# Designing a minibinder against FliW

Our target was the flagellar assembly factor FliW from Bdellovibrio bacteriovorus.

Target sequence: MIISTSRFGQVELKQEDVLTFTEGLLGFADLRKFVLLDDPNDEIFAWLQSCEAPAIAFPVLEPELFAPQYKATLTKGDMEALKLTAQDKARYFSIVTIPDDPTLMTANLKAPVVVNIEARTARQCVLQDNNLAIREPIFTKLQQRVVQNPAVAIKNQSTGIDVATKLHVVRDAEL

Starting binder sequence: GDLDVWITVSIEPSEDGEYLIIVVTVRTRPADSDDDEDIEETELVFTLPAEVGFEVDEAFASRLLRAARDSGGDPAASIRLFVRVYLKKLLLR

Computed backbone of the complex, before any changes:
Amino acid sequence: MIISTSRFGQVELKQEDVLTFTEGLLGFADLRKFVLLDDPNDEIFAWLQSCEAPAIAFPVLEPELFAPQYKATLTKGDMEALKLTAQDKARYFSIVTIPDDPTLMTANLKAPVVVNIEARTARQCVLQDNNLAIREPIFTKLQQRVVQNPAVAIKNQSTGIDVATKLHVVRDAEL
Amino acid sequence: GDLDVWITVSIEPSEDGEYLIIVVTVRTRPADSDDDEDIEETELVFTLPAEVGFEVDEAFASRLLRAARDSGGDPAASIRLFVRVYLKKLLLR
Repeated sequence: MIISTSRFGQVELKQEDVLTFTEGLLGFADLRKFVLLDDPNDEIFAWLQSCEAPAIAFPVLEPELFAPQYKATLTKGDMEALKLTAQDKARYFSIVTIPDDPTLMTANLKAPVVVNIEARTARQCVLQDNNLAIREPIFTKLQQRVVQNPAVAIKNQSTGIDVATKLHVVRDAEL
Repeated sequence: GDLDVWITVSIEPSEDGEYLIIVVTVRTRPADSDDDEDIEETELVFTLPAEVGFEVDEAFASRLLRAARDSGGDPAASIRLFVRVYLKKLLLR
């Protein structure tokens, strides 16, 4: 299938690449079909791109990249809505907010996007741990990871998840 | 150690005009050196859709230099992260 995107043009997808949101994201209740896109020129973020609204996409990062001790406990309701039988079949993505000064960027650790890899379902889940921040500062943590550990740096995605789709961007850059 | 850092930003359109090609050149030298043979150079290349636009203003330059200064010993890696995040912000509008 082919979808249109404002930032990446037309993108060819397989049906299995599409994530079905059990409920819409906060503020976008009518949008239920998304895909995770990987930009070959951006090793830092994935895009959670709507299949339905070309202009709607969110930059996301896995919390392990900046918060290796991150623990998410899903409620029974979240598990049921996602069709999860075990939490180790889920992947977690935090939505990132980037202000005008990039060093002030934050991630929402309190309400991650949770993906059931096998069922291809997703849900934004509000976690019950009150110590998790909606606006967790992450630039310095990422900077430290990139400087100290380039081999395990940004885009450390496990081979057991097929959430990144090849992005077909036509580029005529000679460098 | 302490490093002296020089940053050059060049912006050129792609051949078809659809993209801006942004080249950030980072030069470093140990702060206790005056020898040009000690200069290391890293070239970072980014692309951005031309319709988005990109300019180096004083706010960008000062924030970029601060990120290089606060790098913990690898200005080029910190500058790469900073510019990638900044360009992503421009894409988000």

Every structure and binding outcome here was predicted by computation, and none was measured.

## The binder's second helix

Let's begin with methionine in place of Tyr86 and serine in place of Lys89. When these were applied to the binder, predicted binding probably went down. Methionine lay against the target's Pro102, as tyrosine had. Serine hydrogen-bonded to the backbone of target Ile98 and Pro99, but lacked lysine's packing against Pro99. The smaller side chains may have covered this loop less well. The starting design remained the template, meaning the best design so far, on which each trial was built.

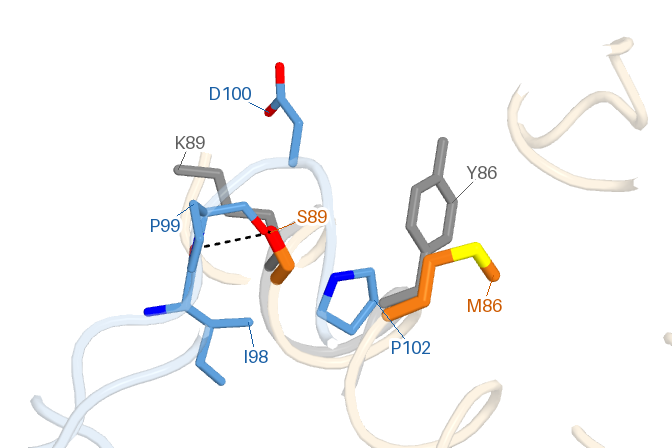
Serine in place of Lys89 and methionine in place of Tyr86, with old side chains gray, new ones orange, and target Ile98, Pro99, Asp100 and Pro102 blue. In every panel, a dashed line is a polar contact in that particular model; the text follows the consensus of the predictions, so the two can differ.

For leucine in place of Val45 and glutamine in place of Leu91, predicted binding was lower. Position 45, in the third strand, had no lasting target contact either way. Glutamine kept the backbone hydrogen bond to target Arg7 and still met target Trp47, but a polar amide was plausibly a poorer partner for that aromatic ring. Neither substitution was kept.

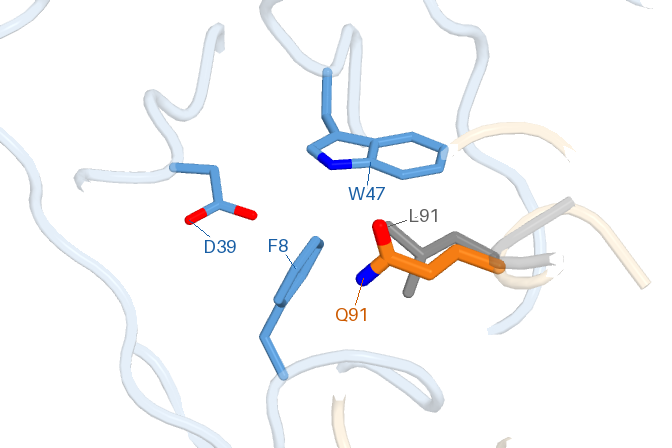
Glutamine in place of Leu91, with target Phe8, Asp39 and Trp47.

The variant with leucine in place of Ser78 and arginine in place of Lys89 had a computed affinity similar to the template's. Leucine traded a hydrogen bond to target Gln143 for packing that extended to Phe139. Arginine added a salt bridge to target Asp100, while binder Arg63 lost its bridge to Asp101. Gains and losses may have cancelled, and the template stood.

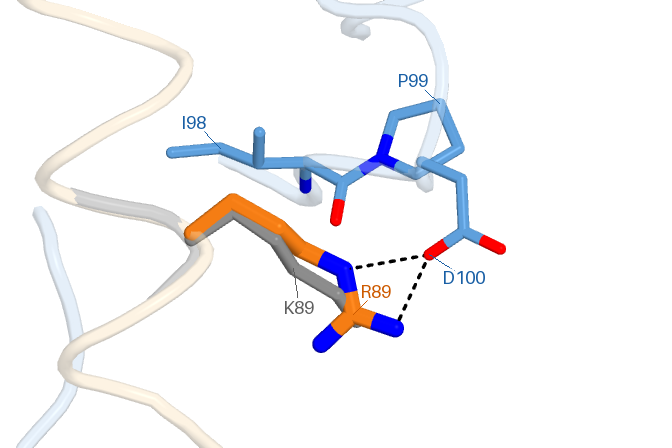
Arginine in place of Lys89, beside target Ile98, Pro99 and Asp100.

## The margins of the interface

The next trial evaluated valine in place of Ile11 and glutamate in place of Pro13. This binder was predicted to bind more strongly than the template. Neither original residue, both in the first strand, had held a target contact. Valine only grazed target Gly160 and Ile161, and glutamate only grazed Thr159. Removing proline can favor a regular strand, and the binder did shift, but the contacts did not explain the gain. Both substitutions were carried forward.

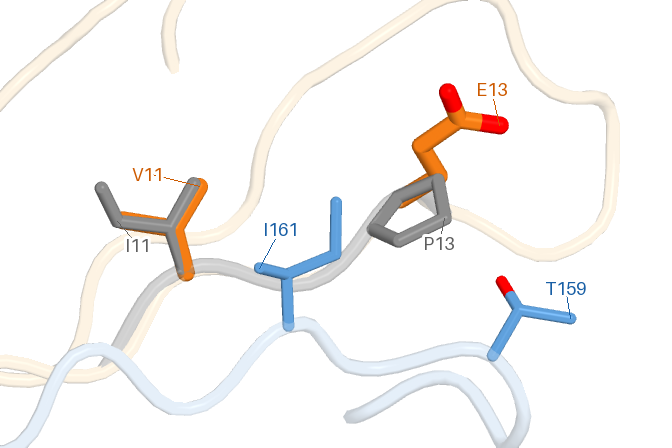
Valine in place of Ile11 and glutamate in place of Pro13, near target Thr159 and Ile161.

It was through glutamine in place of Glu15 and tyrosine in place of Arg69 that the binder changed next, and its modelled affinity held steady. Loop position 15 stayed clear of the target, and position 69, in the first helix, lost a faint touch on target Val169. Binder Val45 gained backbone pairing with target Val170, while binder Leu91 left Trp47, perhaps an even trade. The template was unchanged.

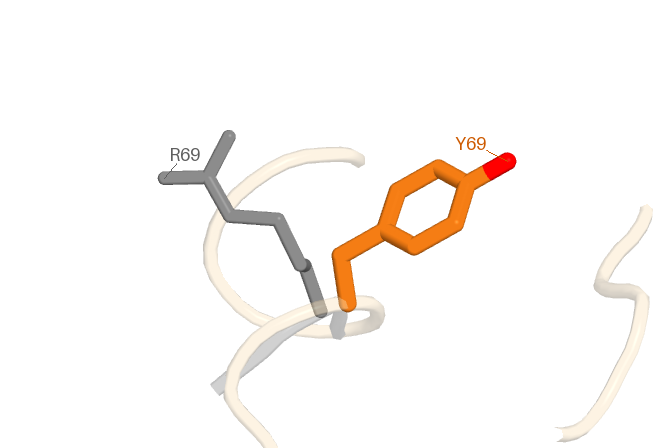
Tyrosine in place of Arg69, with no target residue near enough to draw.

## The hydrophobic patch and its surroundings

For the variant with isoleucine in place of Val85, isoleucine in place of Leu87 and methionine in place of Leu91, predicted affinity rose. All three sat in the second helix. Val85 had nestled among the target's Phe45, Ile98, Pro102 and Met105, and isoleucine, one carbon larger, kept them all and reached Phe139. Methionine extended position 91's packing from target Trp47 to Arg7 and Phe8, while position 87 stayed out of contact. Fuller nonpolar packing was a likely reason, though no substitution was tested alone. All three entered the template.

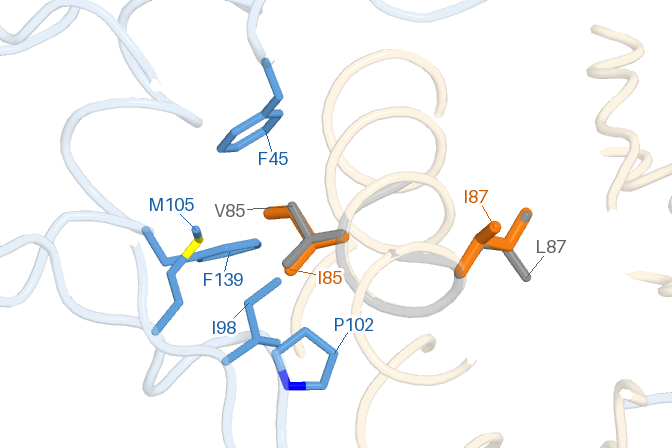
Isoleucine in place of both Val85 and Leu87, with target Phe45, Ile98, Pro102, Met105 and Phe139.

When threonine in place of Glu12 and valine in place of Ala67 were applied, predicted binding went down. Threonine gave the first strand new hydrogen bonds and packing along target Val169 to Arg171. Valine, in the first helix, still met target Phe139 but lost alanine's backbone hydrogen bond to Gln143, and binder Lys88 lost its salt bridge to target Asp42. Valine's branched side chain suits helices less well than alanine's, which may have outweighed the gains. The pair was dropped.

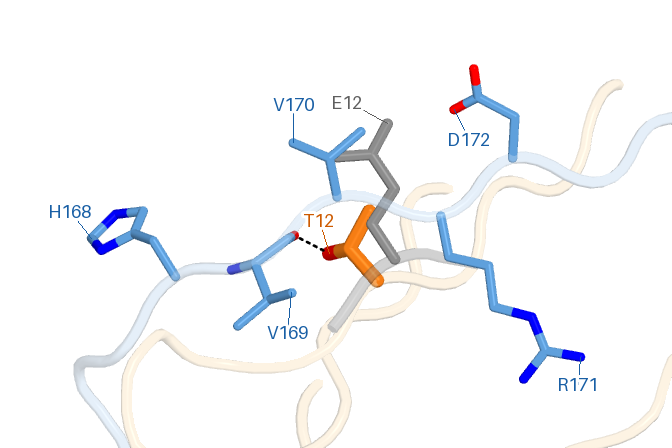
Threonine in place of Glu12, alongside target His168 through Asp172.

For glutamine in place of Arg63 and alanine in place of Arg84, computed binding was higher. Notice that both removed salt bridges. In the first helix, Arg63 had paired with target Asp101, which glutamine simply leaned on. In the second, Arg84 had paired with target Asp42 and Glu43, and alanine only touched Asp42. Meanwhile the binder shifted, and its Val5 and Ile7 formed backbone hydrogen bonds with the target strand at Lys166 and His168. That pairing may have more than repaid the lost charges. This variant became the template.

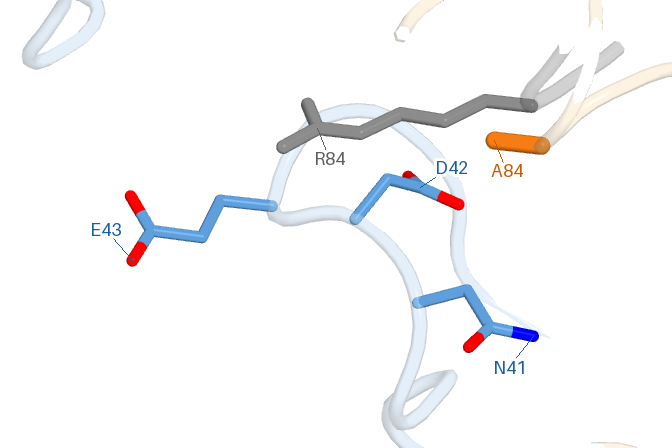
Alanine in place of Arg84, beside target Asn41, Asp42 and Glu43.

## The target's C-terminal stretch

The variant with threonine in place of Ser10, threonine in place of Glu12 and asparagine in place of Asp74 had a predicted affinity similar to the template's. The two strand positions, previously unengaged, paired with the backbone of target Val170 and Asp172. Loop position 74 stayed against target Val147. Losses between the first helix and target Asp101 and Leu167 may have offset the new pairing, and nothing was carried forward.

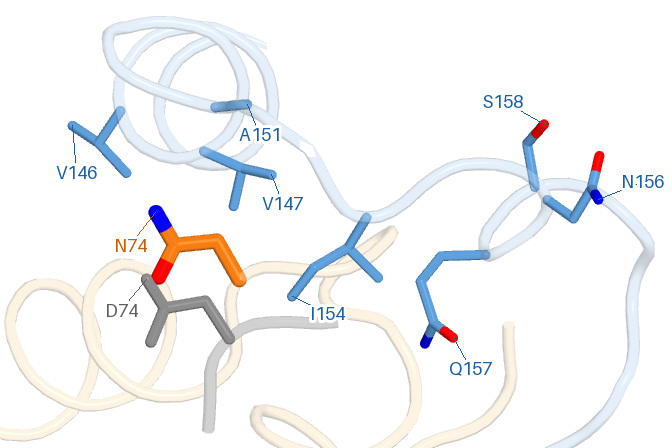
Asparagine in place of Asp74, with target residues including Val146, Val147 and Ile154.

Another trial evaluated threonine in place of Glu12 with alanine in place of Leu65. This binder was expected to bind about as strongly as the template, which stayed in place. Threonine found no lasting partner this time, and alanine gave up leucine's contact with target Leu167 and Val169. The pairing with target Lys166 and His168 also disappeared, suggesting that this particular strand alignment was dispensable.

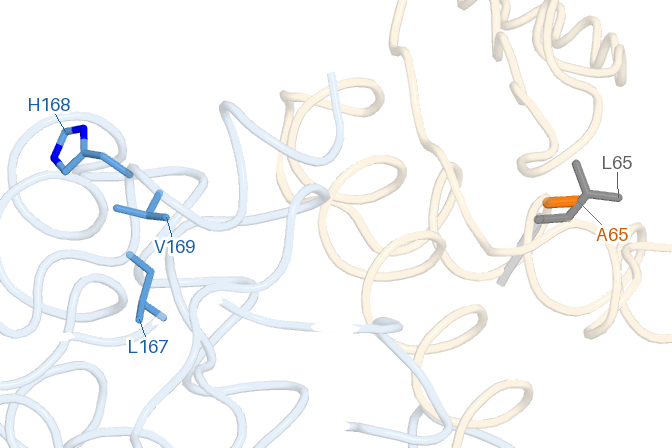
Alanine in place of Leu65, opposite target Leu167, His168 and Val169.

## The binder's helices and neighboring strands

It was through arginine in place of Thr47 and threonine in place of Ile85 that the binder was next modified, and its predicted affinity fell. Arginine, in the third strand, kept a backbone hydrogen bond to target Asn41 and added contacts with Thr165 and Leu167. Threonine lost isoleucine's contacts with target Phe45 and Phe139. A smaller, polar side chain probably suited that oily patch poorly, and the template was retained.

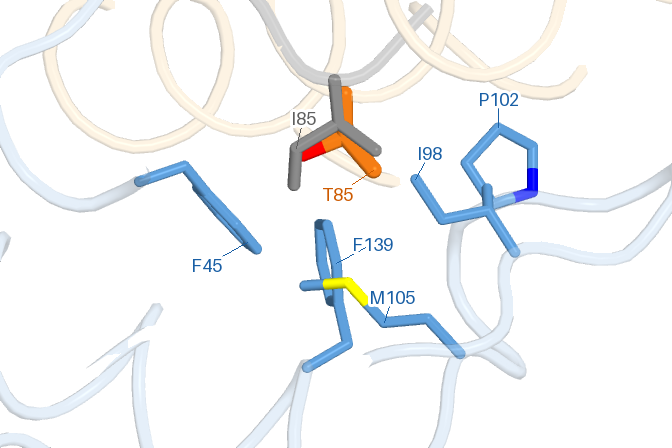
Threonine in place of Ile85, among target Phe45, Ile98, Pro102, Met105 and Phe139.

For the variant with aspartate in place of Val5, tyrosine in place of Val56 and phenylalanine in place of Ile85, modelled affinity fell. Aspartate lost valine's packing and backbone pairing along target Thr165 to Leu167, and loop position 56 lost only glancing contacts. Phenylalanine reached target Leu142 but left Ile98 and Pro102. Either the charge in the strand or the bulky ring could have been responsible. None of the three was kept.

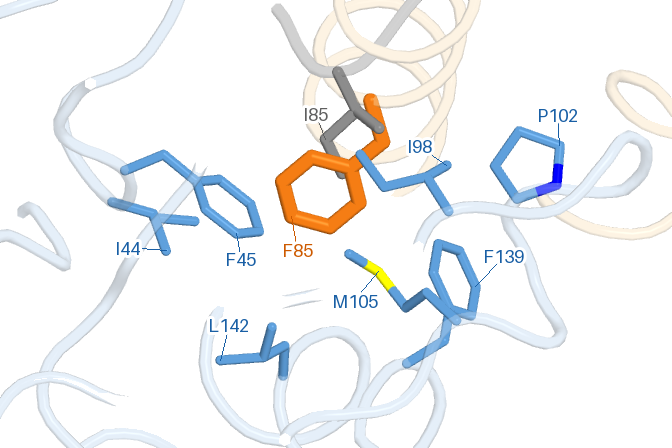
Phenylalanine in place of Ile85, with target residues including Phe45, Ile98, Pro102 and Leu142.

When tyrosine in place of Phe46, methionine in place of Ala61 and isoleucine in place of Leu64 were applied, computed binding went down. Tyrosine rested on target Asn41, as phenylalanine had. In the first helix, methionine reached target Ala173 and Leu175 where alanine had brushed Val169, and position 64 stayed out of contact. Binder Ile7 switched its pairing from target His168 to Leu175. These contacts offered no clear cause, and the template stood.

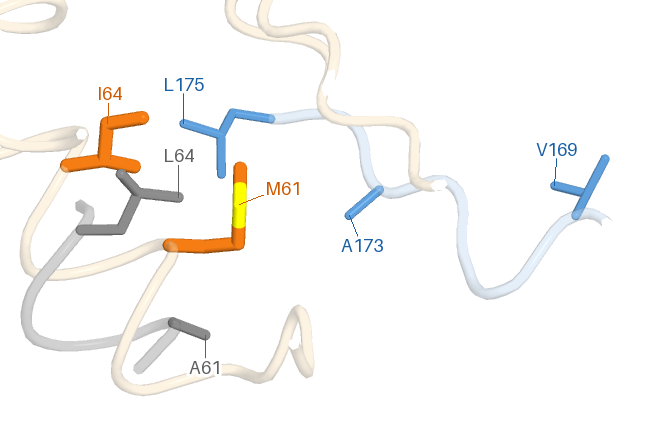
Methionine in place of Ala61 and isoleucine in place of Leu64, with target Val169, Ala173 and Leu175.

For arginine in place of Ser62 and serine in place of Lys89, predicted binding was steady. Position 62, in the first helix, engaged the target in neither form. Lysine had lain against target Ile98 and hydrogen-bonded to the backbone of Asp100, whereas serine scarcely reached that loop. Lysine therefore seemed inessential here, although new contacts, such as a salt bridge from binder Glu18 to target Lys166, may have compensated. The template did not change.

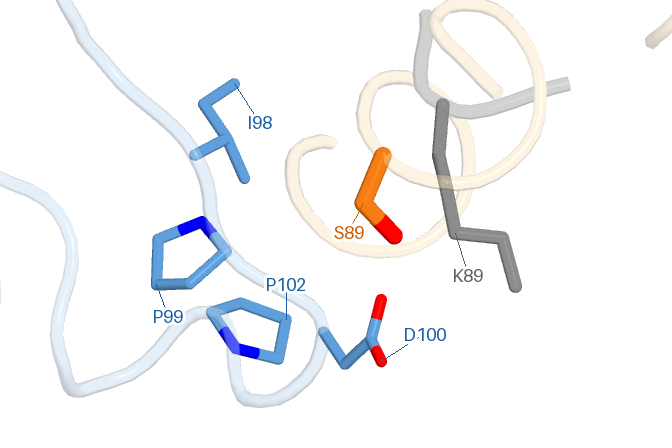
Serine in place of Lys89, near target Ile98, Pro99, Asp100 and Pro102.

The variant with tryptophan in place of Arg69 and tyrosine in place of Ile85 had far lower predicted affinity than the template. Arginine had skimmed target Thr165 and Leu167, while tryptophan settled against Ile154 to Asn156. Tyrosine, like phenylalanine before it, gained target Leu142 and lost Ile98 and Pro102. Its ring may have fitted badly while also bringing a hydroxyl into nonpolar surroundings, though tryptophan's share could not be separated. Both were discarded.

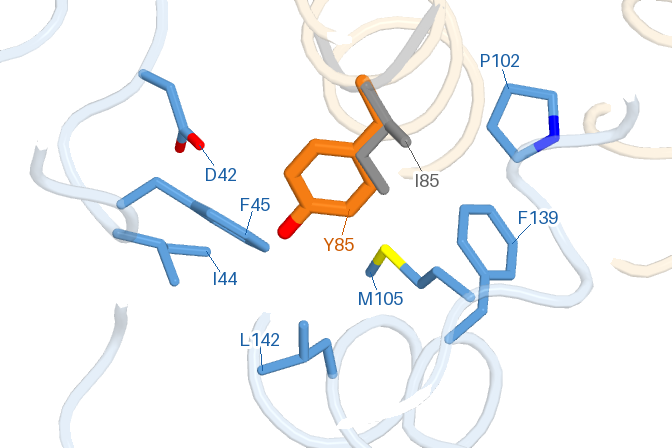
Tyrosine in place of Ile85, with target residues including Phe45, Met105, Phe139 and Leu142.

A further trial evaluated tyrosine in place of Ala77, glutamine in place of Ile85 and histidine in place of Lys88, all in the second helix. This binder was predicted to bind far more weakly than the template. Alanine had hardly touched the target, and tyrosine engaged its Leu142, Gln143 and Ile154. Glutamine hydrogen-bonded to target Asp42 but lost Ile98, Pro102 and Phe139. Histidine, usually uncharged, offered a hydrogen bond to target Asp39 where lysine had formed salt bridges with Asp39 and Asp42. Losing nonpolar packing and charge pairing together plausibly explained the drop, and the variant was set aside.

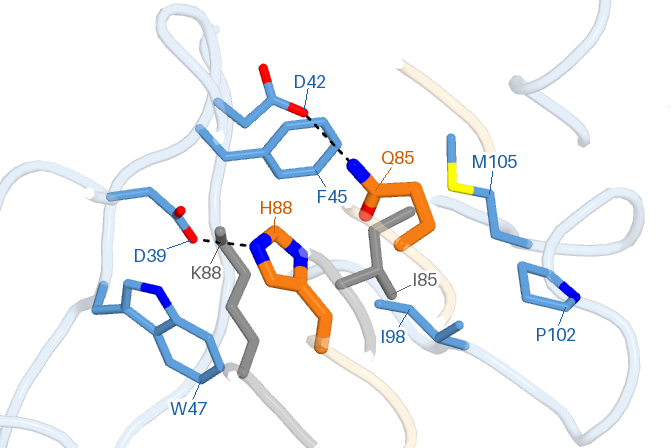
Histidine in place of Lys88 and glutamine in place of Ile85, with target residues including Asp39, Asp42, Phe45 and Trp47.

It was through leucine in place of Asp4 and methionine in place of Ser78 that the binder was then altered, and its computed affinity fell. Leucine met target Asp162 where aspartate had grazed Ala164 and Lys166, and the first strand slid to a different pairing. Methionine exchanged serine's hydrogen bond to target Gln143 for packing against Phe139 and Gln143. Leucine at 78 had made a similar exchange in a variant with no predicted loss, so the cause remained uncertain. Neither substitution was kept.

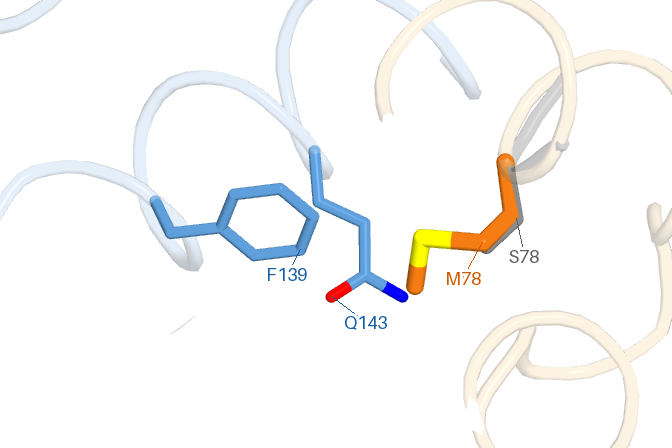
Methionine in place of Ser78, beside target Phe139 and Gln143.

## The whole interface

That left us with the template from the eighth trial as the best of the series. It carried Val11, Glu13, Gln63, Ala84, Ile85, Ile87 and Met91. Its interface was modelled with confidence, and its predicted binding was far stronger than the starting design's.

Final binder sequence: GDLDVWITVSVEESEDGEYLIIVVTVRTRPADSDDDEDIEETELVFTLPAEVGFEVDEAFASQLLRAARDSGGDPAASIRLFVAIYIKKLMLR

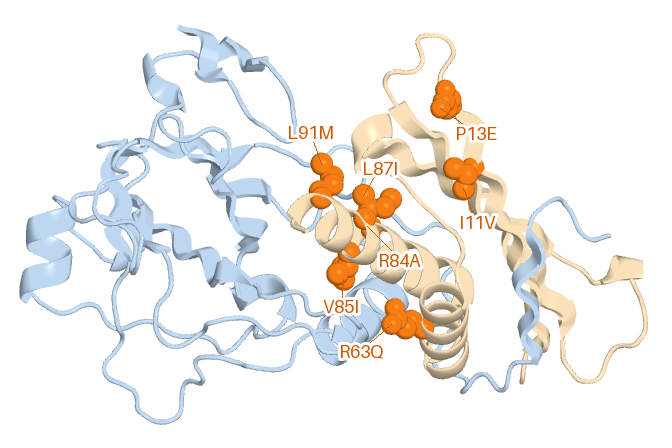
The final complex, with the target pale blue, the binder pale orange and the side chains that differ from the start as orange spheres.

So what did FliW want from a binder? Most consistently, the predictions favored a medium-sized aliphatic side chain at binder position 85, where isoleucine spanned target Phe45, Ile98, Pro102, Met105 and Phe139. Every variant with a polar or aromatic residue there ranked lower, though each carried other substitutions too. Binder Leu81, Phe82 and Leu92, never varied, extended this nonpolar face of the second helix.

Around that face, the favored binder had methionine at 91 beside target Arg7 and Phe8, lysine at 88 for target Asp39 and Asp42, and small residues at 67 and 78 that hydrogen-bonded to target Gln143. Position 89 appeared more tolerant, and the arginines at 63 and 84 were dispensable. The binder's first strand paired with target Ala164 through Val170, with nonpolar Val5 against target Leu167, although this alignment changed readily.

The predictions thus favored keeping polar groups and rings out of position 85 and, less certainly, preserving the positive charge at 88. Extra salt bridges or strand contacts did not reliably improve predicted binding, so they were poor grounds for disturbing the fit of the second helix.